# Designing a minibinder for ciliary neurotrophic factor

The target is ciliary neurotrophic factor from Otophysi.

Target sequence: MASKEKTVALARLLHEDCTQLLELYTTRETLPSNSVSGSQLVSIPPLTPQLSSTEKICFLHAALRACLHLMDKAITREDTMFPDIPEDEYIKQRKTVRDRLSHLVFSTERLLVGQKRFDAEVQQKYLDYI

Starting binder: SFEEKLKEQSKFYQKELKEAEKALDESSDDDDDDDDDDESERSIELILELHIYYLIFELDVFIQVVLNRRPQ

Folding the sequences together gives this model.
């Protein structure tokens, strides 16, 4: 329970950090509002009501991992194109977002592992009781 | 258009998040009953899903902007 609430807190913080990152980027760079294609690079499988909590977290974890790989690719490309950028507010925020995204990937992975161990312990306790 | 879709998605997720967080605040504020944890768990899970869904949307936008940028 505490780890799930910790993961929510991390996701909330990362969500806010991502919003700020977009704002910092658009303030720093003057680009057209239509610079983004109509389709997303990261597909999130449908989170239908039939899925268990574990299945939903598994899908979200996979999407977060894909996002982390693309984020690292974007950072590398930007650093290659502009190698002399000083460590300003944007660069610090970009790093914060990337690091927190990595932590969220790890946190969602821990939920999957923790859920399995907790379920096994509960099942064993029941078997021991009878 | 794409810009209109972005605005619609942002409004939708922000509204859903505010409602889910309000529901969670009300349940955690007044009750000390341990057996009501299933409803709080579902609210926590919904909040997690909404945050992750929207942050991935925002990161996807950022990644596309960076990857499509020309060197100058």
């Amino acid at each position: 329970m505490a780890s799930k609430e910790k993961t929510v807190a991390l996701a909330r913080l990362l969500h806010e950090d991502c919003t700020q990152l977009l704002e910092l980027y658009t303030t720093r760079e003057t680009l057209p509002s239509n610079s983004v294609s109509g389709s997303q690079l990261v597909s999130i499988p449908p989170l239908t009501p039939q899925l268990s909590s574990t299945e939903k977290i598994c899908f979200l974890h996979a999407a977060l991992r894909a996002c982390l790989h693309l984020m690292d690719k974007a950072i590398t490309r930007e650093d290659t194109m502009f190698p002399d950028i000083p460590e300003d507010e944007y660069i610090k925020q970009r790093k914060t977002v990337r690091d927190r995204l990595s932590h969220l990937v790890f946190s969602t992975e821990r939920l999957l592992v923790g859920q399995k161990r907790f379920d096994a312990e509960v099942q064993q306790k029941y078997l021991d009781y009878i | 258009s794409f810009e209109e879709k972005l605005k619609e998605q942002s409004k939708f997720y922000q509204k859903e998040l505010k409602e889910a967080e309000k529901a969670l605040d009300e349940s955690s504020d007044d009750d000390d009953d341990d057996d009501d944890d299933d409803e709080s768990e579902r609210s926590i899970e919904l909040i997690l899903e909404l945050h992750i869904y929207y942050l991935i949307f925002e990161l996807d936008v950022f990644i596309q902007v960076v990857l499509n940028r020309r060197p100058q």

Every structure here is computed, and every verdict on binding comes from a prediction rather than a measurement.

## E to R at position 3, H to Y at 51, Q to S at 64

What happens when these binder residues change, given that E3 has no stable contact, H51 hydrogen-bonds to target H15, and Q64 to target S37 and S39?

The mutant is predicted to be tolerated, and is not kept. Binder Y51 bonds to target R12 instead, S64 loses its bonds and R3 only grazes the target. The original bonds seem dispensable or compensated.

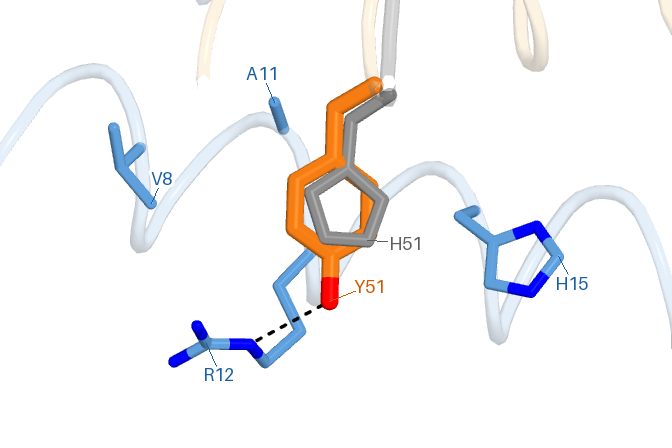
H to Y at binder position 51 near target V8, A11, R12 and H15, with the old side chain gray, the new orange and target residues blue. The close-ups each come from a single predicted structure, whose polar contacts are dashed; a bond that most other predictions lack is treated as absent in the text.

## E to Q at position 45, Y to Q at 53

How does glutamine fare in place of binder E45, which forms a salt bridge with target K4, and Y53, which rests on target I44 and L47?

The pair is predicted to be advantageous and enters the working design. Binder Q45 hydrogen-bonds to target K4 and meets I57, while Q53 keeps tyrosine's partners. A new salt bridge from binder E49 to target K56 may help, though neither mutation can take sole credit.

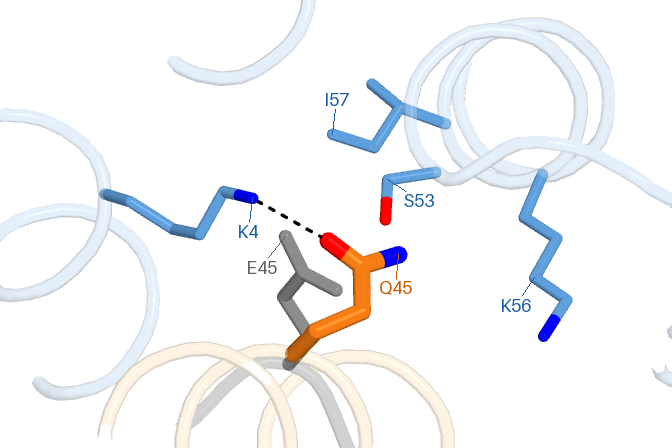
E to Q at binder position 45, with target K4, S53, K56 and I57.

## I to Q at position 56, L to V at 67

Binder I56 sits among target V42, I44, A63, L64 and C67, and binder L67 against target A74 and R77. What does replacing both do?

The prediction is essentially unchanged, so the working design stands. Binder Q56 hydrogen-bonds to the target's V42 backbone, perhaps offsetting lost nonpolar contact, and V67 keeps a backbone bond to target R77.

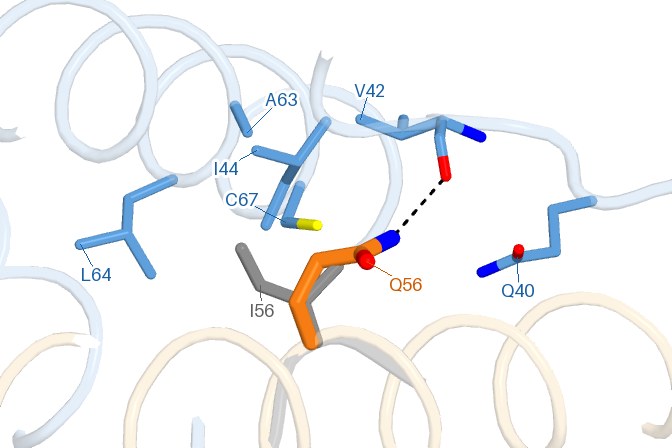
I to Q at binder position 56, with target V42, I44, A63, L64 and C67.

## E to V at position 58, I to K at 63, R to E at 69

What follows from changing binder E58, bonded to target T19; I63, against target L70, M71 and A74; and R69, paired with target E29?

The predicted loss is large, and the mutant is dropped. No reliable bound arrangement emerges. Plausibly, binder K63 brings charge into a nonpolar patch and E69 repels target E29, but the effects cannot be separated.

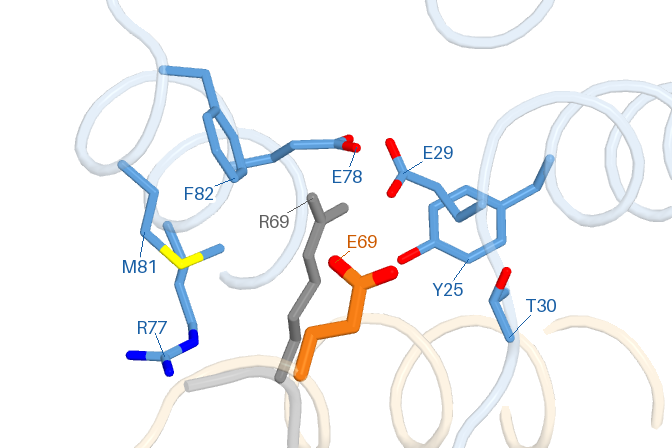
R to E at binder position 69, overlaid on the earlier pose, near target Y25 and E29.

## L to V at position 55, I to L at 56, E to L at 58

Binder L55 touches target A11, L14 and H15, I56 fills its nonpolar site, and E58 bonds to target T19. How do these aliphatic replacements perform?

They are predicted to be tolerated, and are not adopted. Binder L56 keeps all of isoleucine's partners, V55 retains target L14 and H15, and L58 retains target C18 and L22. The T19 bond appears optional.

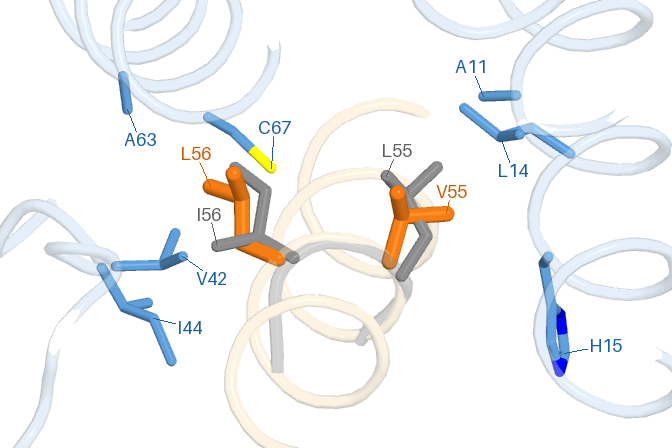
L to V at binder position 55 and I to L at 56, with target L14, H15, V42 and I44.

## K to T at position 5, Q to E at 53, L to V at 67

What comes of mutating binder K5, which lacks a steady partner, with Q53, beside target I44 and L47, and L67, beside target A74 and R77?

Neither gain nor loss is predicted, and nothing is kept. Binder T5 stays unengaged, E53 still meets target I44, and V67 holds only its backbone bond. The lost side-chain contacts probably contribute little.

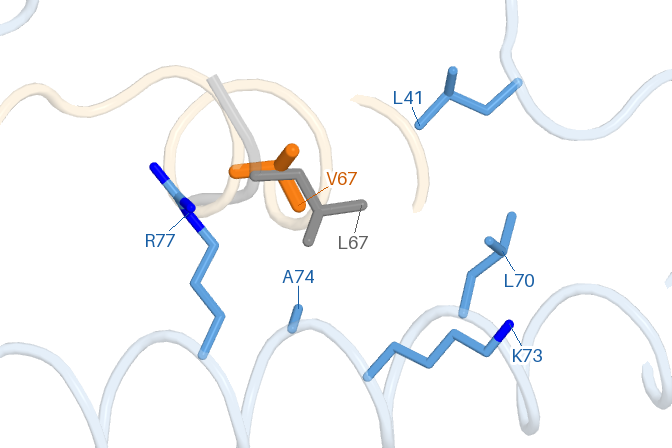
L to V at binder position 67, with target A74 and R77.

## F to Y at position 62

Binder F62 nestles among target L21, Y25, M71, Y90 and R94. What does an added hydroxyl do?

It is predicted to be tolerated, and phenylalanine stays. Binder Y62 hydrogen-bonds to target Y90 but loses R94. The ring, common to both, likely matters most.

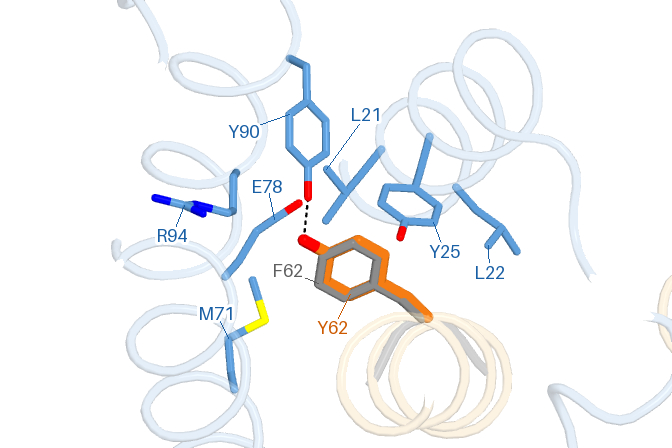
F to Y at binder position 62, with target L21, Y25, M71, Y90 and R94.

## F to Y at position 2, Q to H at 53, L to Q at 55

How does the binder respond to changes at F2, touching target L31 and V36; Q53, touching target I44 and L47; and L55, touching target A11, L14 and H15?

The prediction holds level, and the mutant is set aside. Binder Y2 keeps its partners, H53 retains target I44, and Q55 hydrogen-bonds to target H15, backbone included. Position 55 apparently accepts polarity.

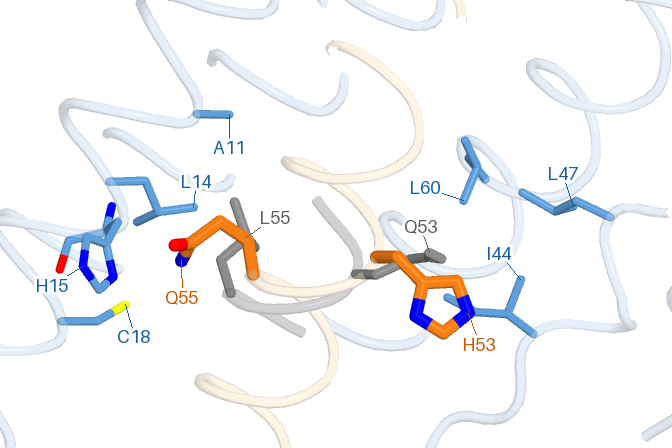
Q to H at binder position 53 and L to Q at 55, with target L14, H15, I44 and L47.

## L to D at position 55

What does aspartate alone do in place of binder L55, next to target A11, L14 and H15?

It brings a predicted gain and joins the working design. Binder D55 keeps target A11 and L14 and bonds to the H15 backbone. A short acidic side chain may suit this spot, but glutamine also bonds there without a predicted gain, so contacts do not fully explain it.

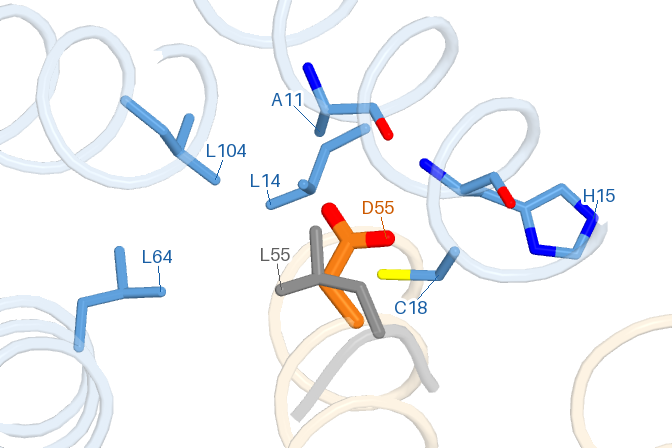
L to D at binder position 55, with target A11, L14 and H15.

## I to P at position 52, R to K at 70

Binder I52 lies against target L60 and L64, while loop residue R70 brushes target M81. What happens when both change?

The mutant is predicted to be severely damaging and is discarded. The binder shifts, P52 loses target L64, and salt bridges to target K4 and R12 break. Binder K70 remains peripheral, so proline, which disrupts helical hydrogen bonding, is the likelier cause.

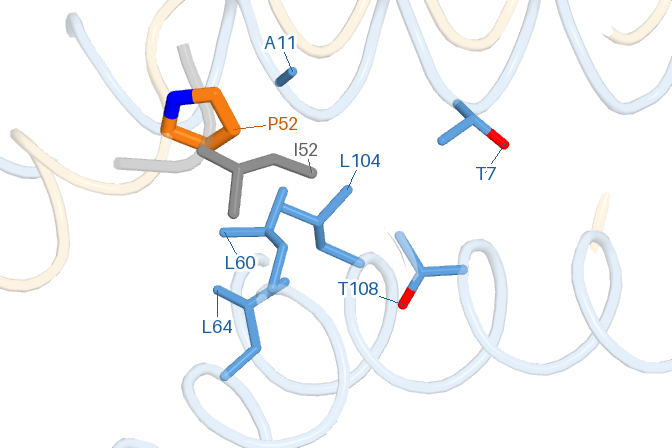
I to P at binder position 52, with target L60 and L64.

## F to L at position 2, H to L at 51, R to I at 70

What do aliphatic residues offer in place of binder F2, on target V36; H51, on target A11 and R12; and R70, just reaching target M81?

Together they are predicted to be advantageous, and the working design takes all three. Binder L2 and L51 keep the same partners, while I70 settles against target R77, E78, M81 and F82, with a backbone bond to R77. That added contact is a plausible cause, though not isolated.

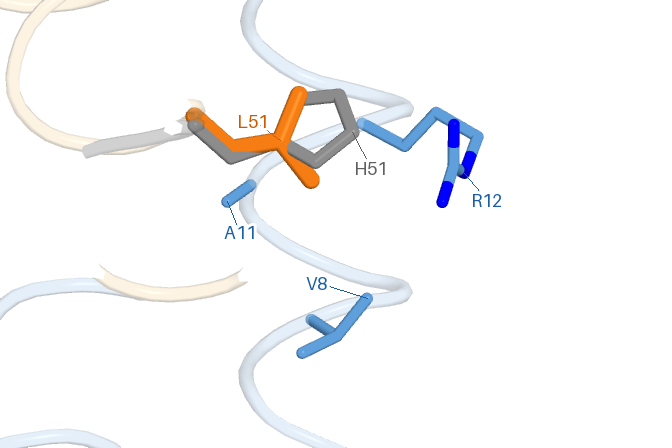
H to L at binder position 51, with target V8, A11 and R12.

## E to V at position 21

Binder E21, in the first helix, forms a salt bridge with target R12. How does valine compare?

A loss is predicted, so glutamate stays. Binder V21 finds no lasting partner, suggesting that the charge pair helps hold this helix to the target.

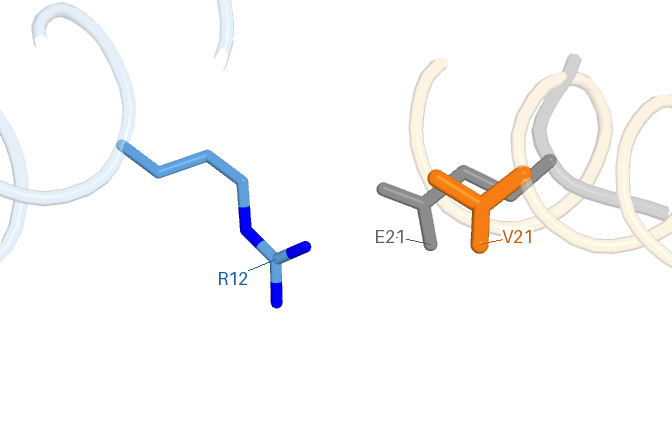
E to V at binder position 21, with target R12.

## K to R at position 5, V to L at 65, P to N at 71

What results from replacing binder V65, against target Y25, along with K5 and P71, which skim target V36 and R77 respectively?

The mutant is predicted to be tolerated and goes no further. Binder L65 also reaches target L31 and V36, R5 bonds to the target's S37 backbone, and N71 is unengaged. Losses elsewhere, including binder I70's backbone bond, may cancel the additions.

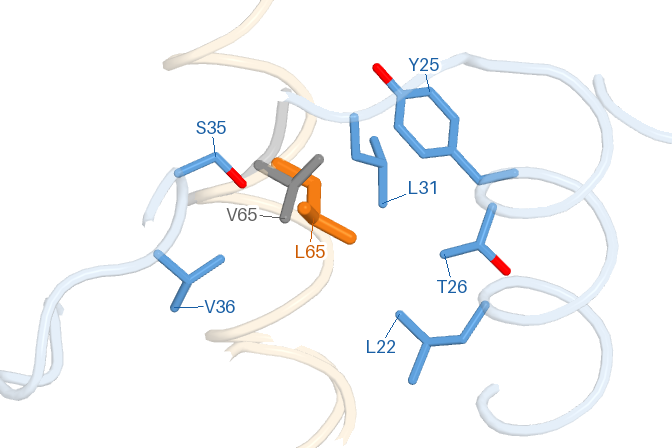
V to L at binder position 65, with target Y25, L31 and V36.

## E to D at position 21, E to K at 58, R to K at 69

Binder E21 pairs with target R12, E58 bonds to target H15 and T19, and R69 engages target Y25 and E29. How does this combination fare?

It is predicted to be damaging and is rejected. Both salt bridges survive, but binder K58 loses the bond to target H15, and K69 the bond to target Y25. The charge reversal at 58 is one suspect.

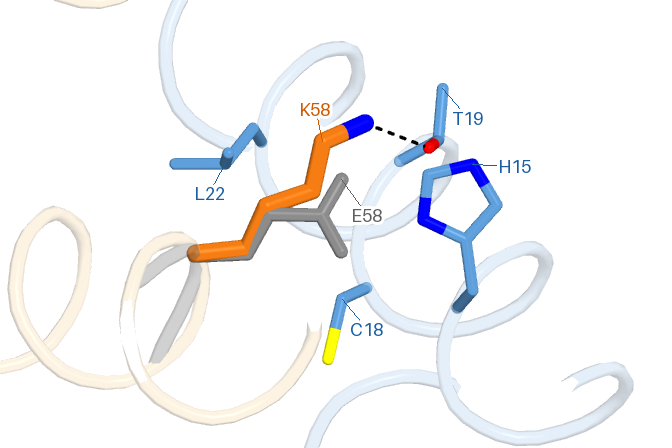
E to K at binder position 58, with target H15, C18, T19 and L22.

## K to Y at position 5, Y to L at 54, Q to N at 72

What if binder K5, grazing target V36, changes together with Y54, on target H15, and Q72, on target R77?

No real change is predicted, and the working design remains. Binder Y5 leans on target V36, L54 still meets target H15, and N72 hydrogen-bonds to target R77. These positions seem permissive.

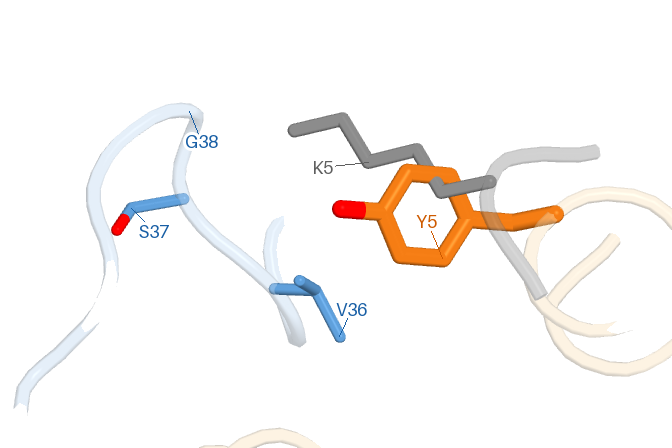
K to Y at binder position 5, with target V36, S37 and G38.

## R to K at position 69

How does lysine alone compare with binder R69, which bonds to target Y25 and pairs with E29?

It is predicted to be tolerated, and arginine stays. Binder K69 keeps the salt bridge and bonds to the target's T30 backbone. Positive charge seems sufficient, pointing to position 21 or 58 for the earlier predicted loss involving K69.

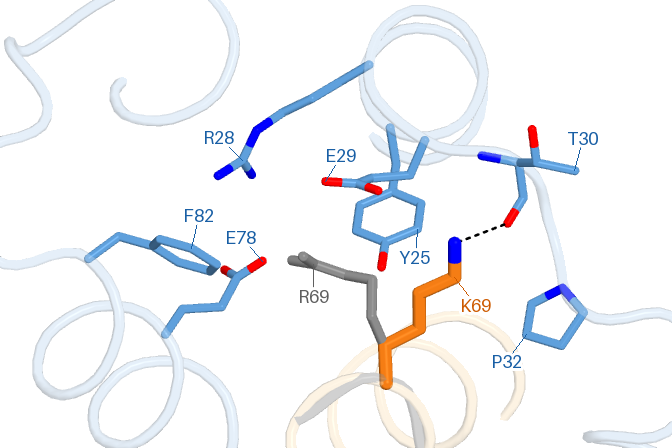
R to K at binder position 69, with target Y25, E29 and T30.

## E to P at position 3, I to L at 47, I to K at 56

Binder E3 touches target L31, I47 touches target V8, and I56 occupies the site around target V42, I44 and L64. What do these mutations bring?

They bring a large predicted loss and are abandoned. Binder L47 keeps its partner, P3 loses target L31, and K56 bonds to the target's V42 backbone, as glutamine does. Burying lysine's charge may be costly, though proline could also unsettle the first helix.

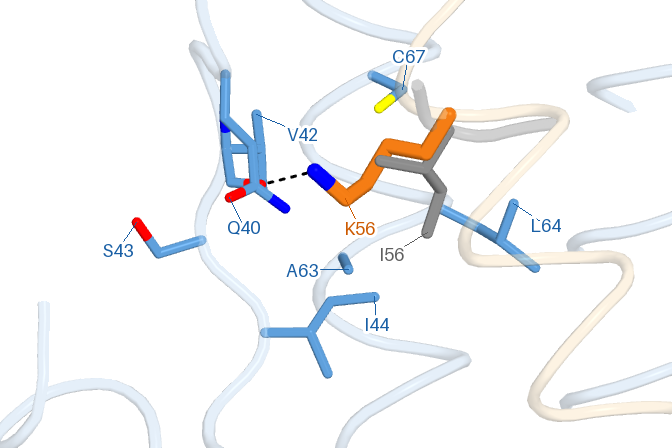
I to K at binder position 56, with target V42, I44, A63, L64 and C67.

## K to R at position 5, F to Y at 62

What is the effect of changing binder K5, at the fringe near target V36, and F62, enclosed by target residues including Y25, M71 and Y90?

The pair is predicted to be tolerated and is not retained. Binder R5 only brushes target Q40, and Y62 again gains target Y90's hydrogen bond while losing R94, apparently an even trade.

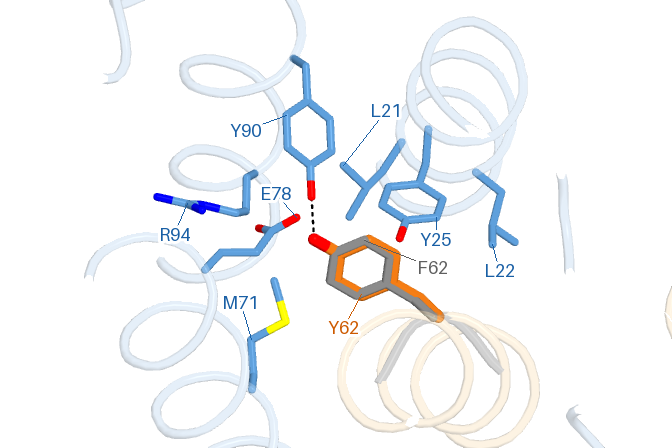
F to Y at binder position 62, with target L22, Y25, M71, Y90 and R94.

## I to L at position 52, E to W at 58

Binder I52 meets target L60 and L64, while E58 bonds to target H15 and T19 beside C18 and L22. How do leucine and tryptophan fare?

A loss is predicted, and neither is kept. Binder L52 adds target L104, but W58 loses C18 and both hydrogen bonds, and binder F62 loses target L22 and R94. Since leucine at 58 is predicted to be tolerated, tryptophan's bulk may be responsible, though L52 is not ruled out.

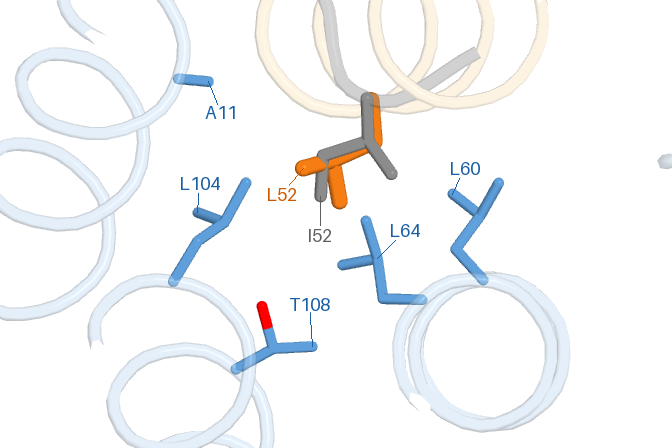
I to L at binder position 52, with target L60, L64 and L104.

## The resulting design

The best design overall shows a large predicted gain over the start. It carries F to L at position 2, E to Q at 45, H to L at 51, Y to Q at 53, L to D at 55 and R to I at 70.

Final binder: SLEEKLKEQSKFYQKELKEAEKALDESSDDDDDDDDDDESERSIQLILELLIQYDIFELDVFIQVVLNRIPQ

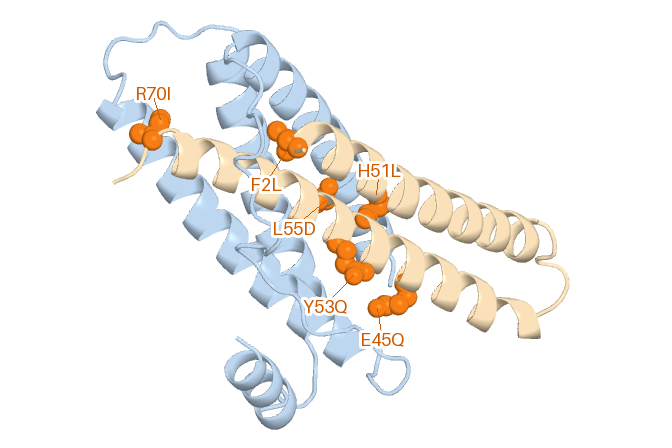
The final complex, with the target pale blue, the binder pale orange and changed side chains as orange spheres.

## What does this target want from a binder?

The predictions favor a helix with a nonpolar face: binder I52, I56, L59 and I63 cover target L60, L64, C67 and M71, with phenylalanine or tyrosine at 62 near target Y25 and Y90. Binder L59 is never varied, so its role rests on contacts alone.

Around that face, they favor binder aspartate at 55 beside target H15, glutamate at 21 for target R12, and a positive residue at 69 for target E29. Glutamines at 45 and 53 are favored as a pair, as is the group of L2, L51 and I70, the last reaching target M81 and F82.

The predictions argue against removing the acid at 21. With less certainty, since these mutations come in combinations, they also disfavor helical prolines, lysine at 56 or 63, lysine or tryptophan at 58, and negative charge at 69.